Researcher: The target is an HPt domain-containing protein, with this sequence: MIVNMLAVSQGVKAKLRTFFTHFSEDSGSHLYGVLMLELDKLASETSQLPCSCTDDISVLLHKYKGVCRCLKIDNELLYSDAFNKVELLEGITTLQMLLKEIDGEV

The starting nanobody, numbered sequentially along its chain, is: EVQLLESGGGLVQPGGSLRLSCAASGFTISSSVMSWVRQAPGKGPEWVSGISSSNDNTYYARSVKGRFTISRDNSKNTLYLQMNSLRAEDTAVYYCARDNLFLLLDGLEPLRDYRGQGTLVTVSS

Modeller: Every structure and binding effect described here is a computational prediction, not a measurement.

Researcher: Would swapping the binder's leucine 104 to tyrosine, in CDR3, make it bind less well?

Modeller: Yes, it is predicted to bind far less well. Leu104 rests against the target's His30, Leu31 and Val34, whereas the tyrosine candidate has no reliable placement. The bulkier ring probably lacks room there. The starting sequence remains the working design.

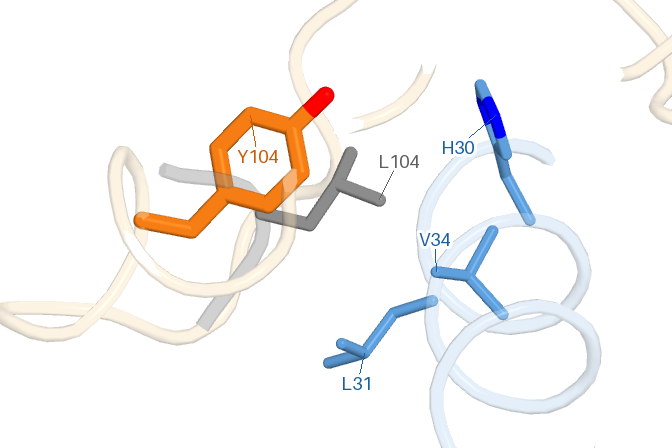
Leucine 104 to tyrosine is overlaid on the earlier pose, with the old side chain gray, the new one orange, and target His30, Leu31 and Val34 blue. Each close-up shows one of several predicted models, with close polar atoms joined by dashes; some don't hold up in repeat predictions, and the text doesn't count them.

Researcher: Tell me whether phenylalanine 102 to leucine with leucine 105 to glycine, both in CDR3, gains or loses affinity.

Modeller: It loses predicted affinity. Phe102 lies against target Lys63, Gly66, Val67 and Cys70, and Leu105 against target Phe19, Leu31, Cys70 and Leu71. Afterwards the binder shifts, Leu102 has no lasting contact and Gly105 only grazes Cys70. Losing hydrophobic coverage is the likely cost, though either swap could be responsible.

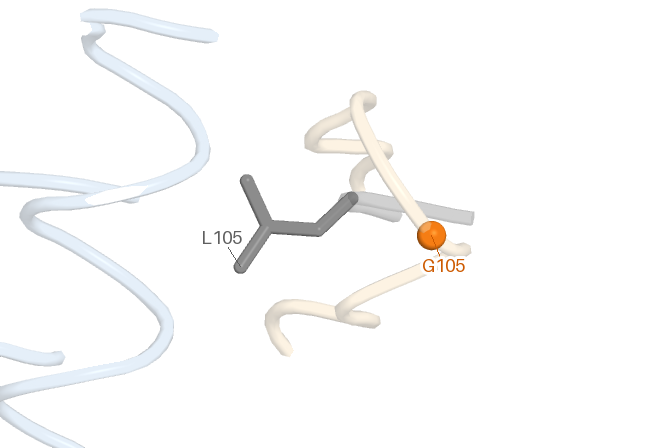
Leucine 105 to glycine is shown with the old binder overlaid on the new pose.

Researcher: After leucine 105 to tyrosine, does the binder attach better than before?

Modeller: No, it is expected to attach far less well. Leucine's fit among target Phe19, Leu31, Cys70 and Leu71 gives way to an uncertain placement. That greasy patch seems poorly suited to a large ring with a polar tip.

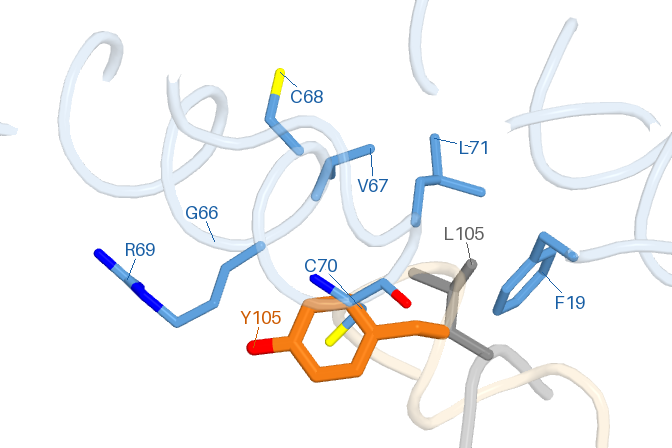
Leucine 105 to tyrosine is overlaid on the earlier pose, near target Phe19, Val67, Cys70 and Leu71.

Researcher: Would a candidate with leucine 103 to valine and leucine 108 to isoleucine bind less well than the working design?

Modeller: No, it is predicted to bind better, and both swaps enter the working design. Neither CDR3 position holds a steady target contact before or after, so contacts don't explain the gain. Side chains that branch near the backbone might favor a useful loop shape, but neither swap can be credited alone.

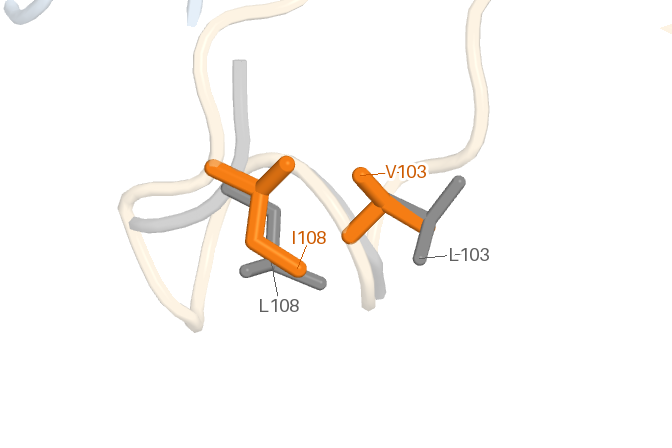
The binder's leucine 103 to valine and leucine 108 to isoleucine swaps are shown close up.

Researcher: Does glutamate 109 to alanine gain or lose affinity?

Modeller: Neither; computed affinity is about the same. Neither side chain at this CDR3 position engages the target consistently, which suggests the charge matters little. The working design keeps Glu109.

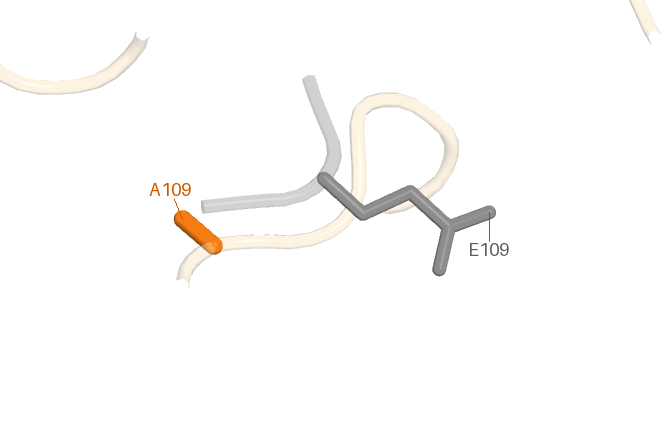
Glutamate 109 to alanine is shown with the old binder superimposed on the new pose.

Researcher: Would glycine 50 to tyrosine, in CDR2, weaken binding?

Modeller: Yes, predicted binding is much weaker. Gly50 just brushes target Leu37, and with tyrosine no convincing complex emerges. Having no side chain here probably lets the target helix come close.

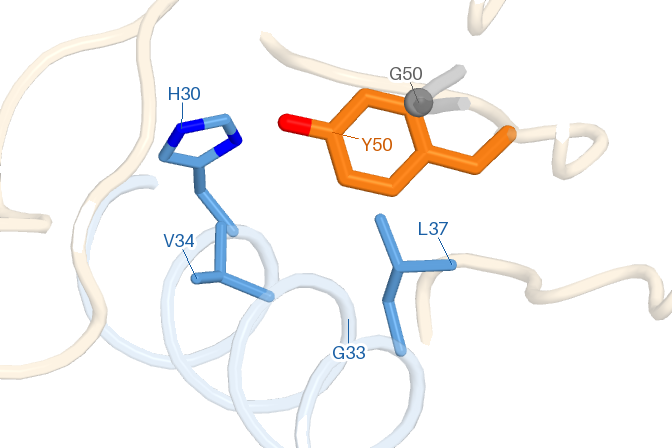
Glycine 50 to tyrosine appears beside target His30, Gly33, Val34 and Leu37.

Researcher: With threonine 58 to alanine in CDR2 and glycine 107 to tyrosine in CDR3, does the binder attach better?

Modeller: No, its modelled attachment is far weaker. Position 58 loses a faint contact with target Leu37, and position 107 goes from skimming target Phe23 to skimming Cys70. Despite some gains elsewhere, binder Ser53 loses its hydrogen bond to target Lys41, and binder Leu105 leaves target Leu71. These indirect losses may explain the drop, but can't be assigned to one swap.

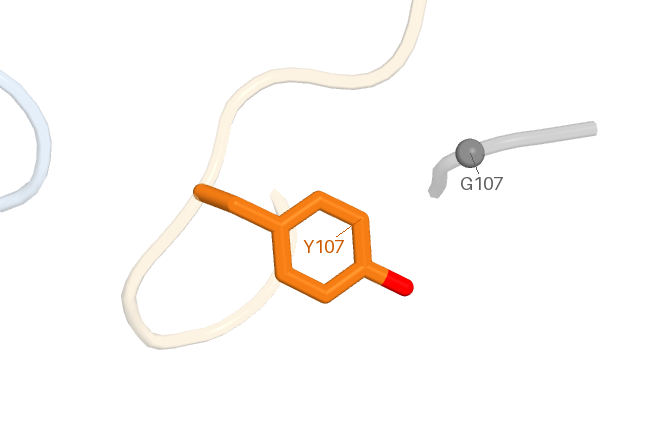
Glycine 107 to tyrosine is shown with the old binder overlaid on the new pose.

Researcher: Tell me whether leucine 105 to asparagine gains or loses affinity.

Modeller: It loses a great deal of predicted affinity. Leucine nestles against target Phe19, Leu31, Cys70 and Leu71, while the asparagine candidate can't be placed with confidence. Asparagine is similar in size but polar. Taken with the tyrosine result, this suggests the patch needs both hydrophobicity and a suitable shape.

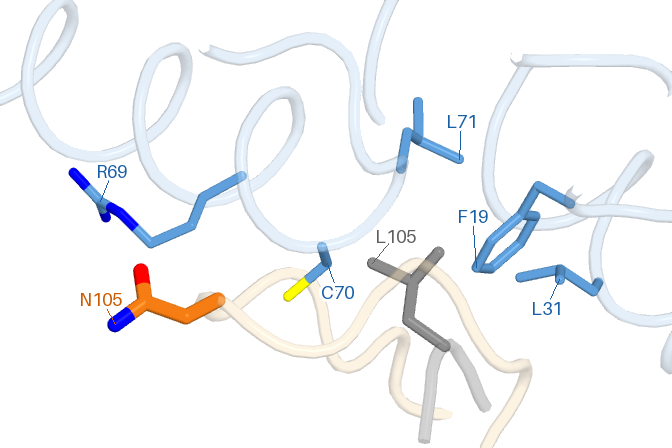
Leucine 105 to asparagine is overlaid on the earlier pose, near target Phe19, Leu31, Cys70 and Leu71.

Researcher: After aspartate 99 to glutamate and arginine 112 to isoleucine, both in CDR3, is attachment better?

Modeller: No, it is predicted to be weaker. Glu99 keeps aspartate's hydrogen bond to target His30 and its packing against His30 and Val34, while position 112 has no stable contact either way. However, binder Val33 and Leu101 lose target Val34, and binder Ser53 loses its bond to target Lys41. The longer acid may displace its neighbors, though this pair doesn't isolate it.

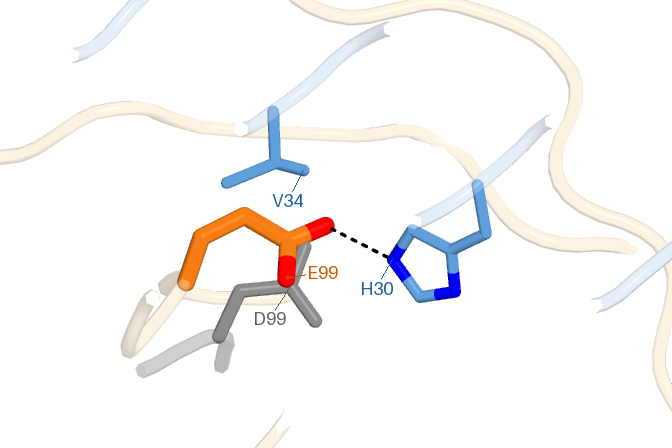
Aspartate 99 to glutamate appears with target His30 and Val34.

Researcher: Would serine 52 to leucine, in CDR2, with aspartate 99 to leucine bind less well?

Modeller: Yes, far less well in the prediction. Ser52 lightly touches target Leu37 and Asp99 hydrogen-bonds to target His30; with both leucines, no dependable arrangement appears. Leucine's side chain cannot make that bond, and extra bulk at 52 may also interfere.

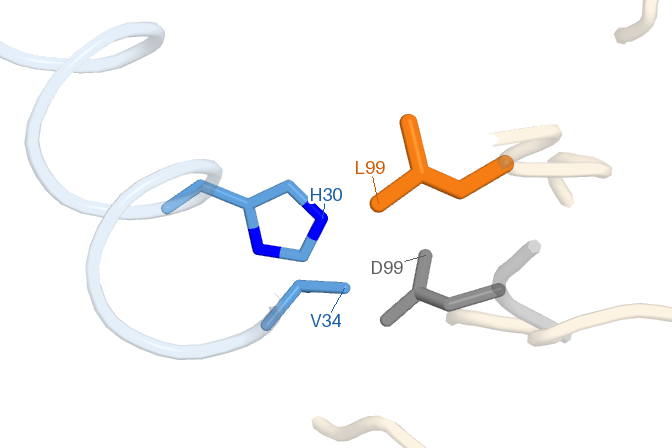
Aspartate 99 to leucine appears with target His30 and Val34.

Researcher: Does valine 33 to tryptophan in CDR1, with proline 110 to histidine in CDR3, gain or lose affinity?

Modeller: Computed affinity falls sharply. Val33 sits against target Val34 and Glu38, and Pro110 against target His30, but this candidate's position on the target is unresolved. Tryptophan may crowd the helix, removing proline may loosen the loop, or both.

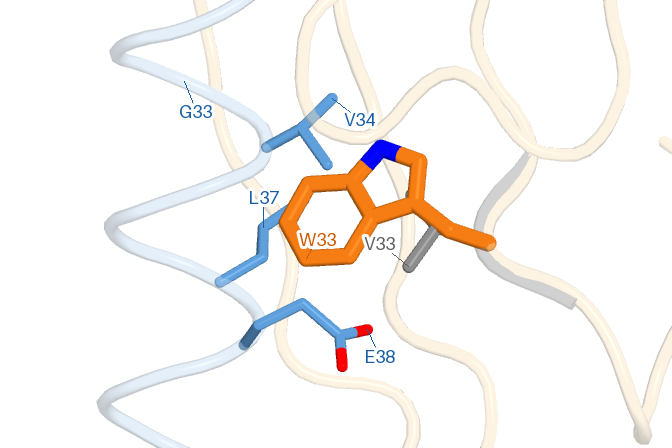
Valine 33 to tryptophan is overlaid on the earlier pose, beside target Gly33, Val34, Leu37 and Glu38.

Researcher: Does the binder attach better after leucine 104 to aspartate and leucine 105 to glycine?

Modeller: No, it is expected to attach much less well. Position 104 trades packing against target His30 and Val34 for a glancing touch on Cys70, and position 105 loses its whole hydrophobic patch. The binder moves, and its Val33 leaves target Val34 and Glu38. A charge and a glycine are probably poor substitutes for two nonpolar side chains on this surface.

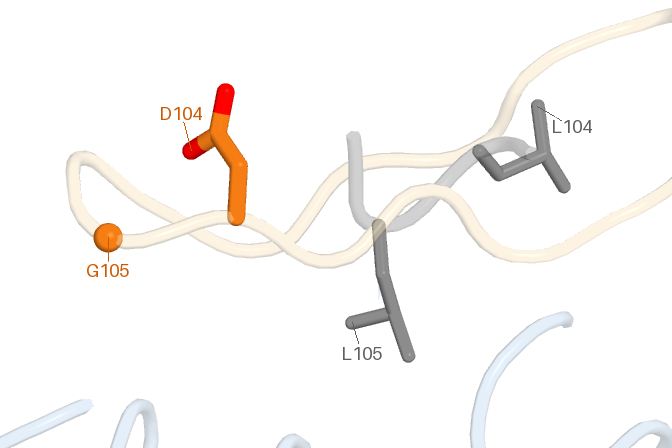
Leucine 104 to aspartate and leucine 105 to glycine are shown with the old binder overlaid on the new pose.

Researcher: Would serine 35 to arginine, in CDR1, bind less well than the working design?

Modeller: Yes, the predicted loss is large. Ser35 only just reaches target His30 and Val34, and arginine leaves no trustworthy complex. A long, charged side chain probably cannot fit the space serine occupies.

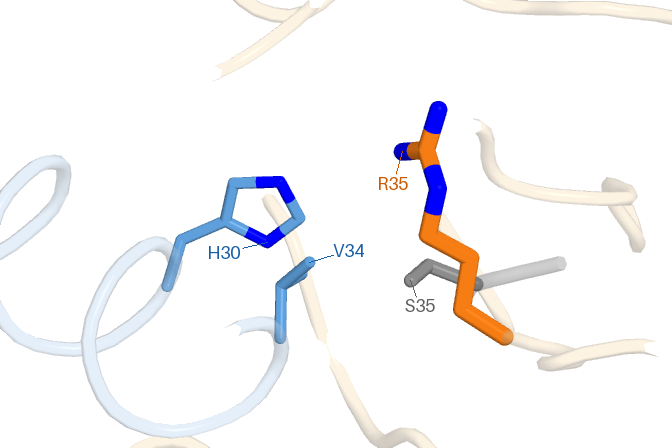
Serine 35 to arginine appears beside target His30 and Val34.

Researcher: Tell me whether valine 33 to isoleucine gains or loses affinity.

Modeller: It gains predicted affinity, and Ile33 joins Val103 and Ile108 in the working design. Like valine, it packs against target Val34 and Glu38, and binder Asn55 now meets target Lys41. One extra carbon may fill the space more snugly while preserving the branched shape.

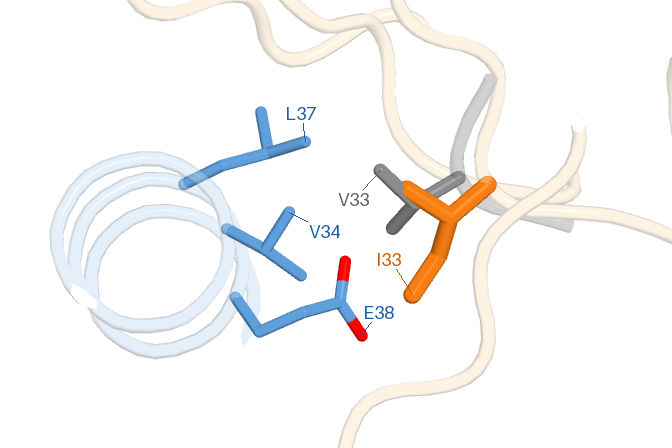
Valine 33 to isoleucine appears with target Val34, Leu37 and Glu38.

Researcher: After serine 52 to glycine and glycine 107 to tyrosine, does the binder attach better?

Modeller: No, modelled attachment is weaker. In the working design, Ser52 now rests on target Leu37 and Lys41, whereas glycine merely grazes Leu37. Tyr107 makes fuller contact with target Phe23, but binder Ser53 loses its hydrogen bond to target Lys41 and binder Asn55 its packing there. The loosened CDR2 grip may outweigh anything the ring adds.

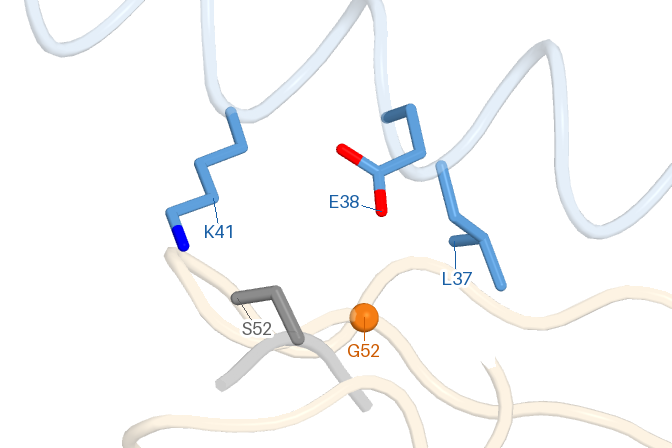
Serine 52 to glycine appears with target Leu37, Glu38 and Lys41.

Researcher: Would aspartate 99 to glutamate on its own bind less well?

Modeller: Yes, it is predicted to bind far less well. The hydrogen bond to target His30 and packing against His30 and Val34 survive. Yet binder Ile33 slides from target Val34 to Leu37, binder Ser52 and Ser53 lose contacts, and binder Glu46 approaches the like-charged target Asp26. Keeping the bond with a longer side chain apparently unsettles the surrounding interface.

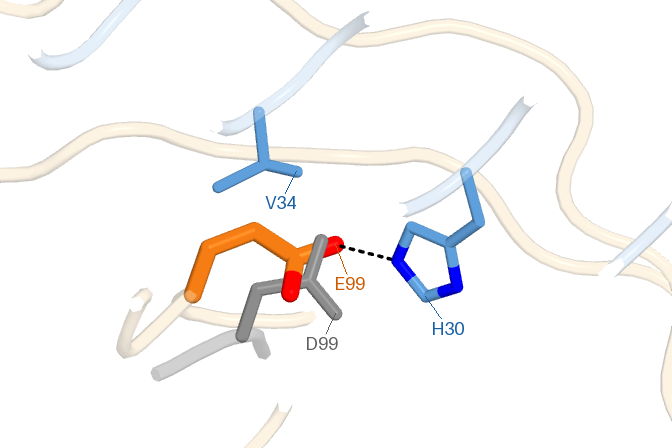
The single swap of aspartate 99 to glutamate is shown beside target His30 and Val34.

Researcher: On the present working design, does aspartate 99 to glutamate with arginine 112 to isoleucine gain or lose affinity?

Modeller: It loses computed affinity. The binder shifts, and Glu99 holds target His30 but lets go of Val34. Ile112 packs against target His30, which arginine does not. The loss is smaller than with glutamate alone, so that new contact may partly compensate.

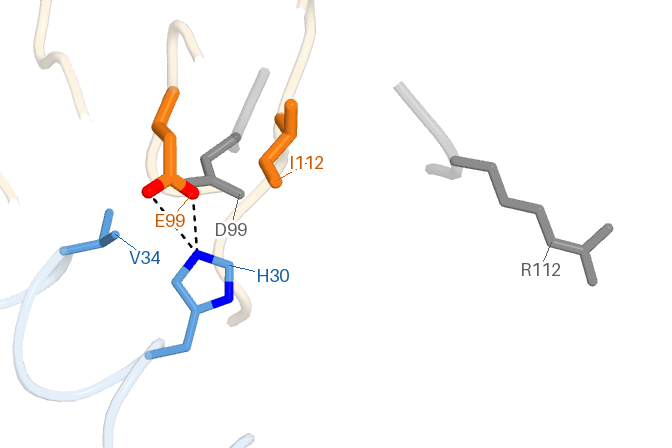
Aspartate 99 to glutamate and arginine 112 to isoleucine appear with target His30 and Val34.

Researcher: Is attachment better after phenylalanine 102 to tyrosine and leucine 105 to glycine?

Modeller: No, it is predicted to be far weaker. Tyr102 fails to keep phenylalanine's contacts with target Gly66, Val67 and Cys70, and Gly105 retains only a light touch on Cys70 as the binder repositions. The hydroxyl can't be blamed separately, since removing Leu105 could itself dislodge the loop.

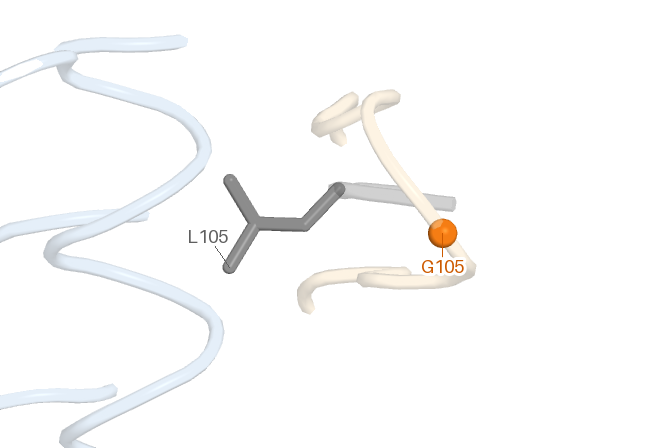
Leucine 105 to glycine is shown with the old binder superimposed on the new pose.

Researcher: Would asparagine 55 to threonine, in CDR2, bind less well?

Modeller: Yes, less well by prediction. Asn55 lies against target Lys41, while threonine finds no regular partner. Its shorter, branched side chain may not reach the lysine, and the working design keeps asparagine.

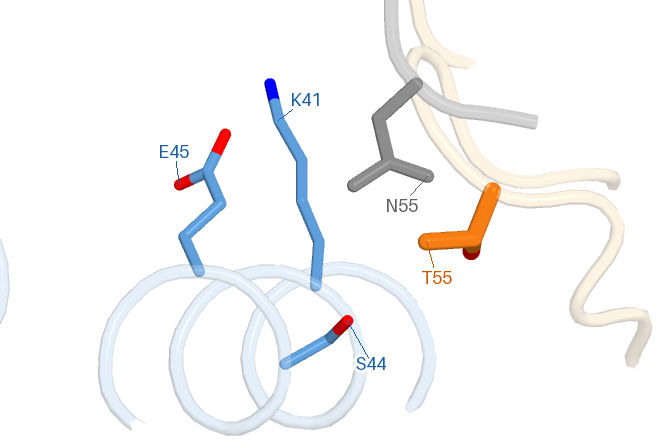
Asparagine 55 to threonine appears with target Lys41, Ser44 and Glu45.

Researcher: Which design comes out best overall?

Modeller: The one carrying valine 33 to isoleucine, leucine 103 to valine and leucine 108 to isoleucine. It is predicted to bind better than the start, with moderate confidence in its modelled interface.

Its sequence is: EVQLLESGGGLVQPGGSLRLSCAASGFTISSSIMSWVRQAPGKGPEWVSGISSSNDNTYYARSVKGRFTISRDNSKNTLYLQMNSLRAEDTAVYYCARDNLFVLLDGIEPLRDYRGQGTLVTVSS

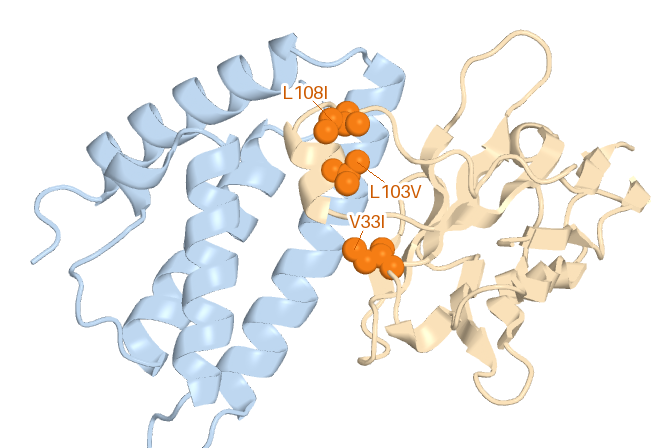
The whole final complex shows the target in pale blue and the binder in pale orange, with the swapped side chains Ile33, Val103 and Ile108 as orange spheres.

Researcher: What does this target want from a binder?

Modeller: The predictions favor closely fitted hydrophobic side chains against its helices. Binder Ile33, Leu101 and Leu104 surround target Val34, helped by framework Trp47, while binder Tyr59 covers target Met36 and Leu37. Binder Phe102 lies over target Gly66, Val67 and Cys70, and binder Leu105 fills the patch formed by target Phe19, Leu31, Cys70 and Leu71.

They also favor polar groups with the proper reach: aspartate rather than glutamate at binder position 99 for target His30, and binder Ser52, Ser53, Asn55 and Asn57 around target Asp40 and Lys41. Framework Arg62 adds a salt bridge to target Asp103. Binder positions 47, 53, 57, 59, 62 and 101 are never swapped, so their roles rest on modelled contacts alone.

The predictions argue against bulky replacements at binder positions 35, 50 and 104, and probably 33, and against making Leu105 polar or aromatic. Every pair that reduces it to glycine also fares worse. They favor small adjustments among branched hydrophobic side chains, at position 33 and in the outlying CDR3 pair 103 and 108, with the main contacts left in place.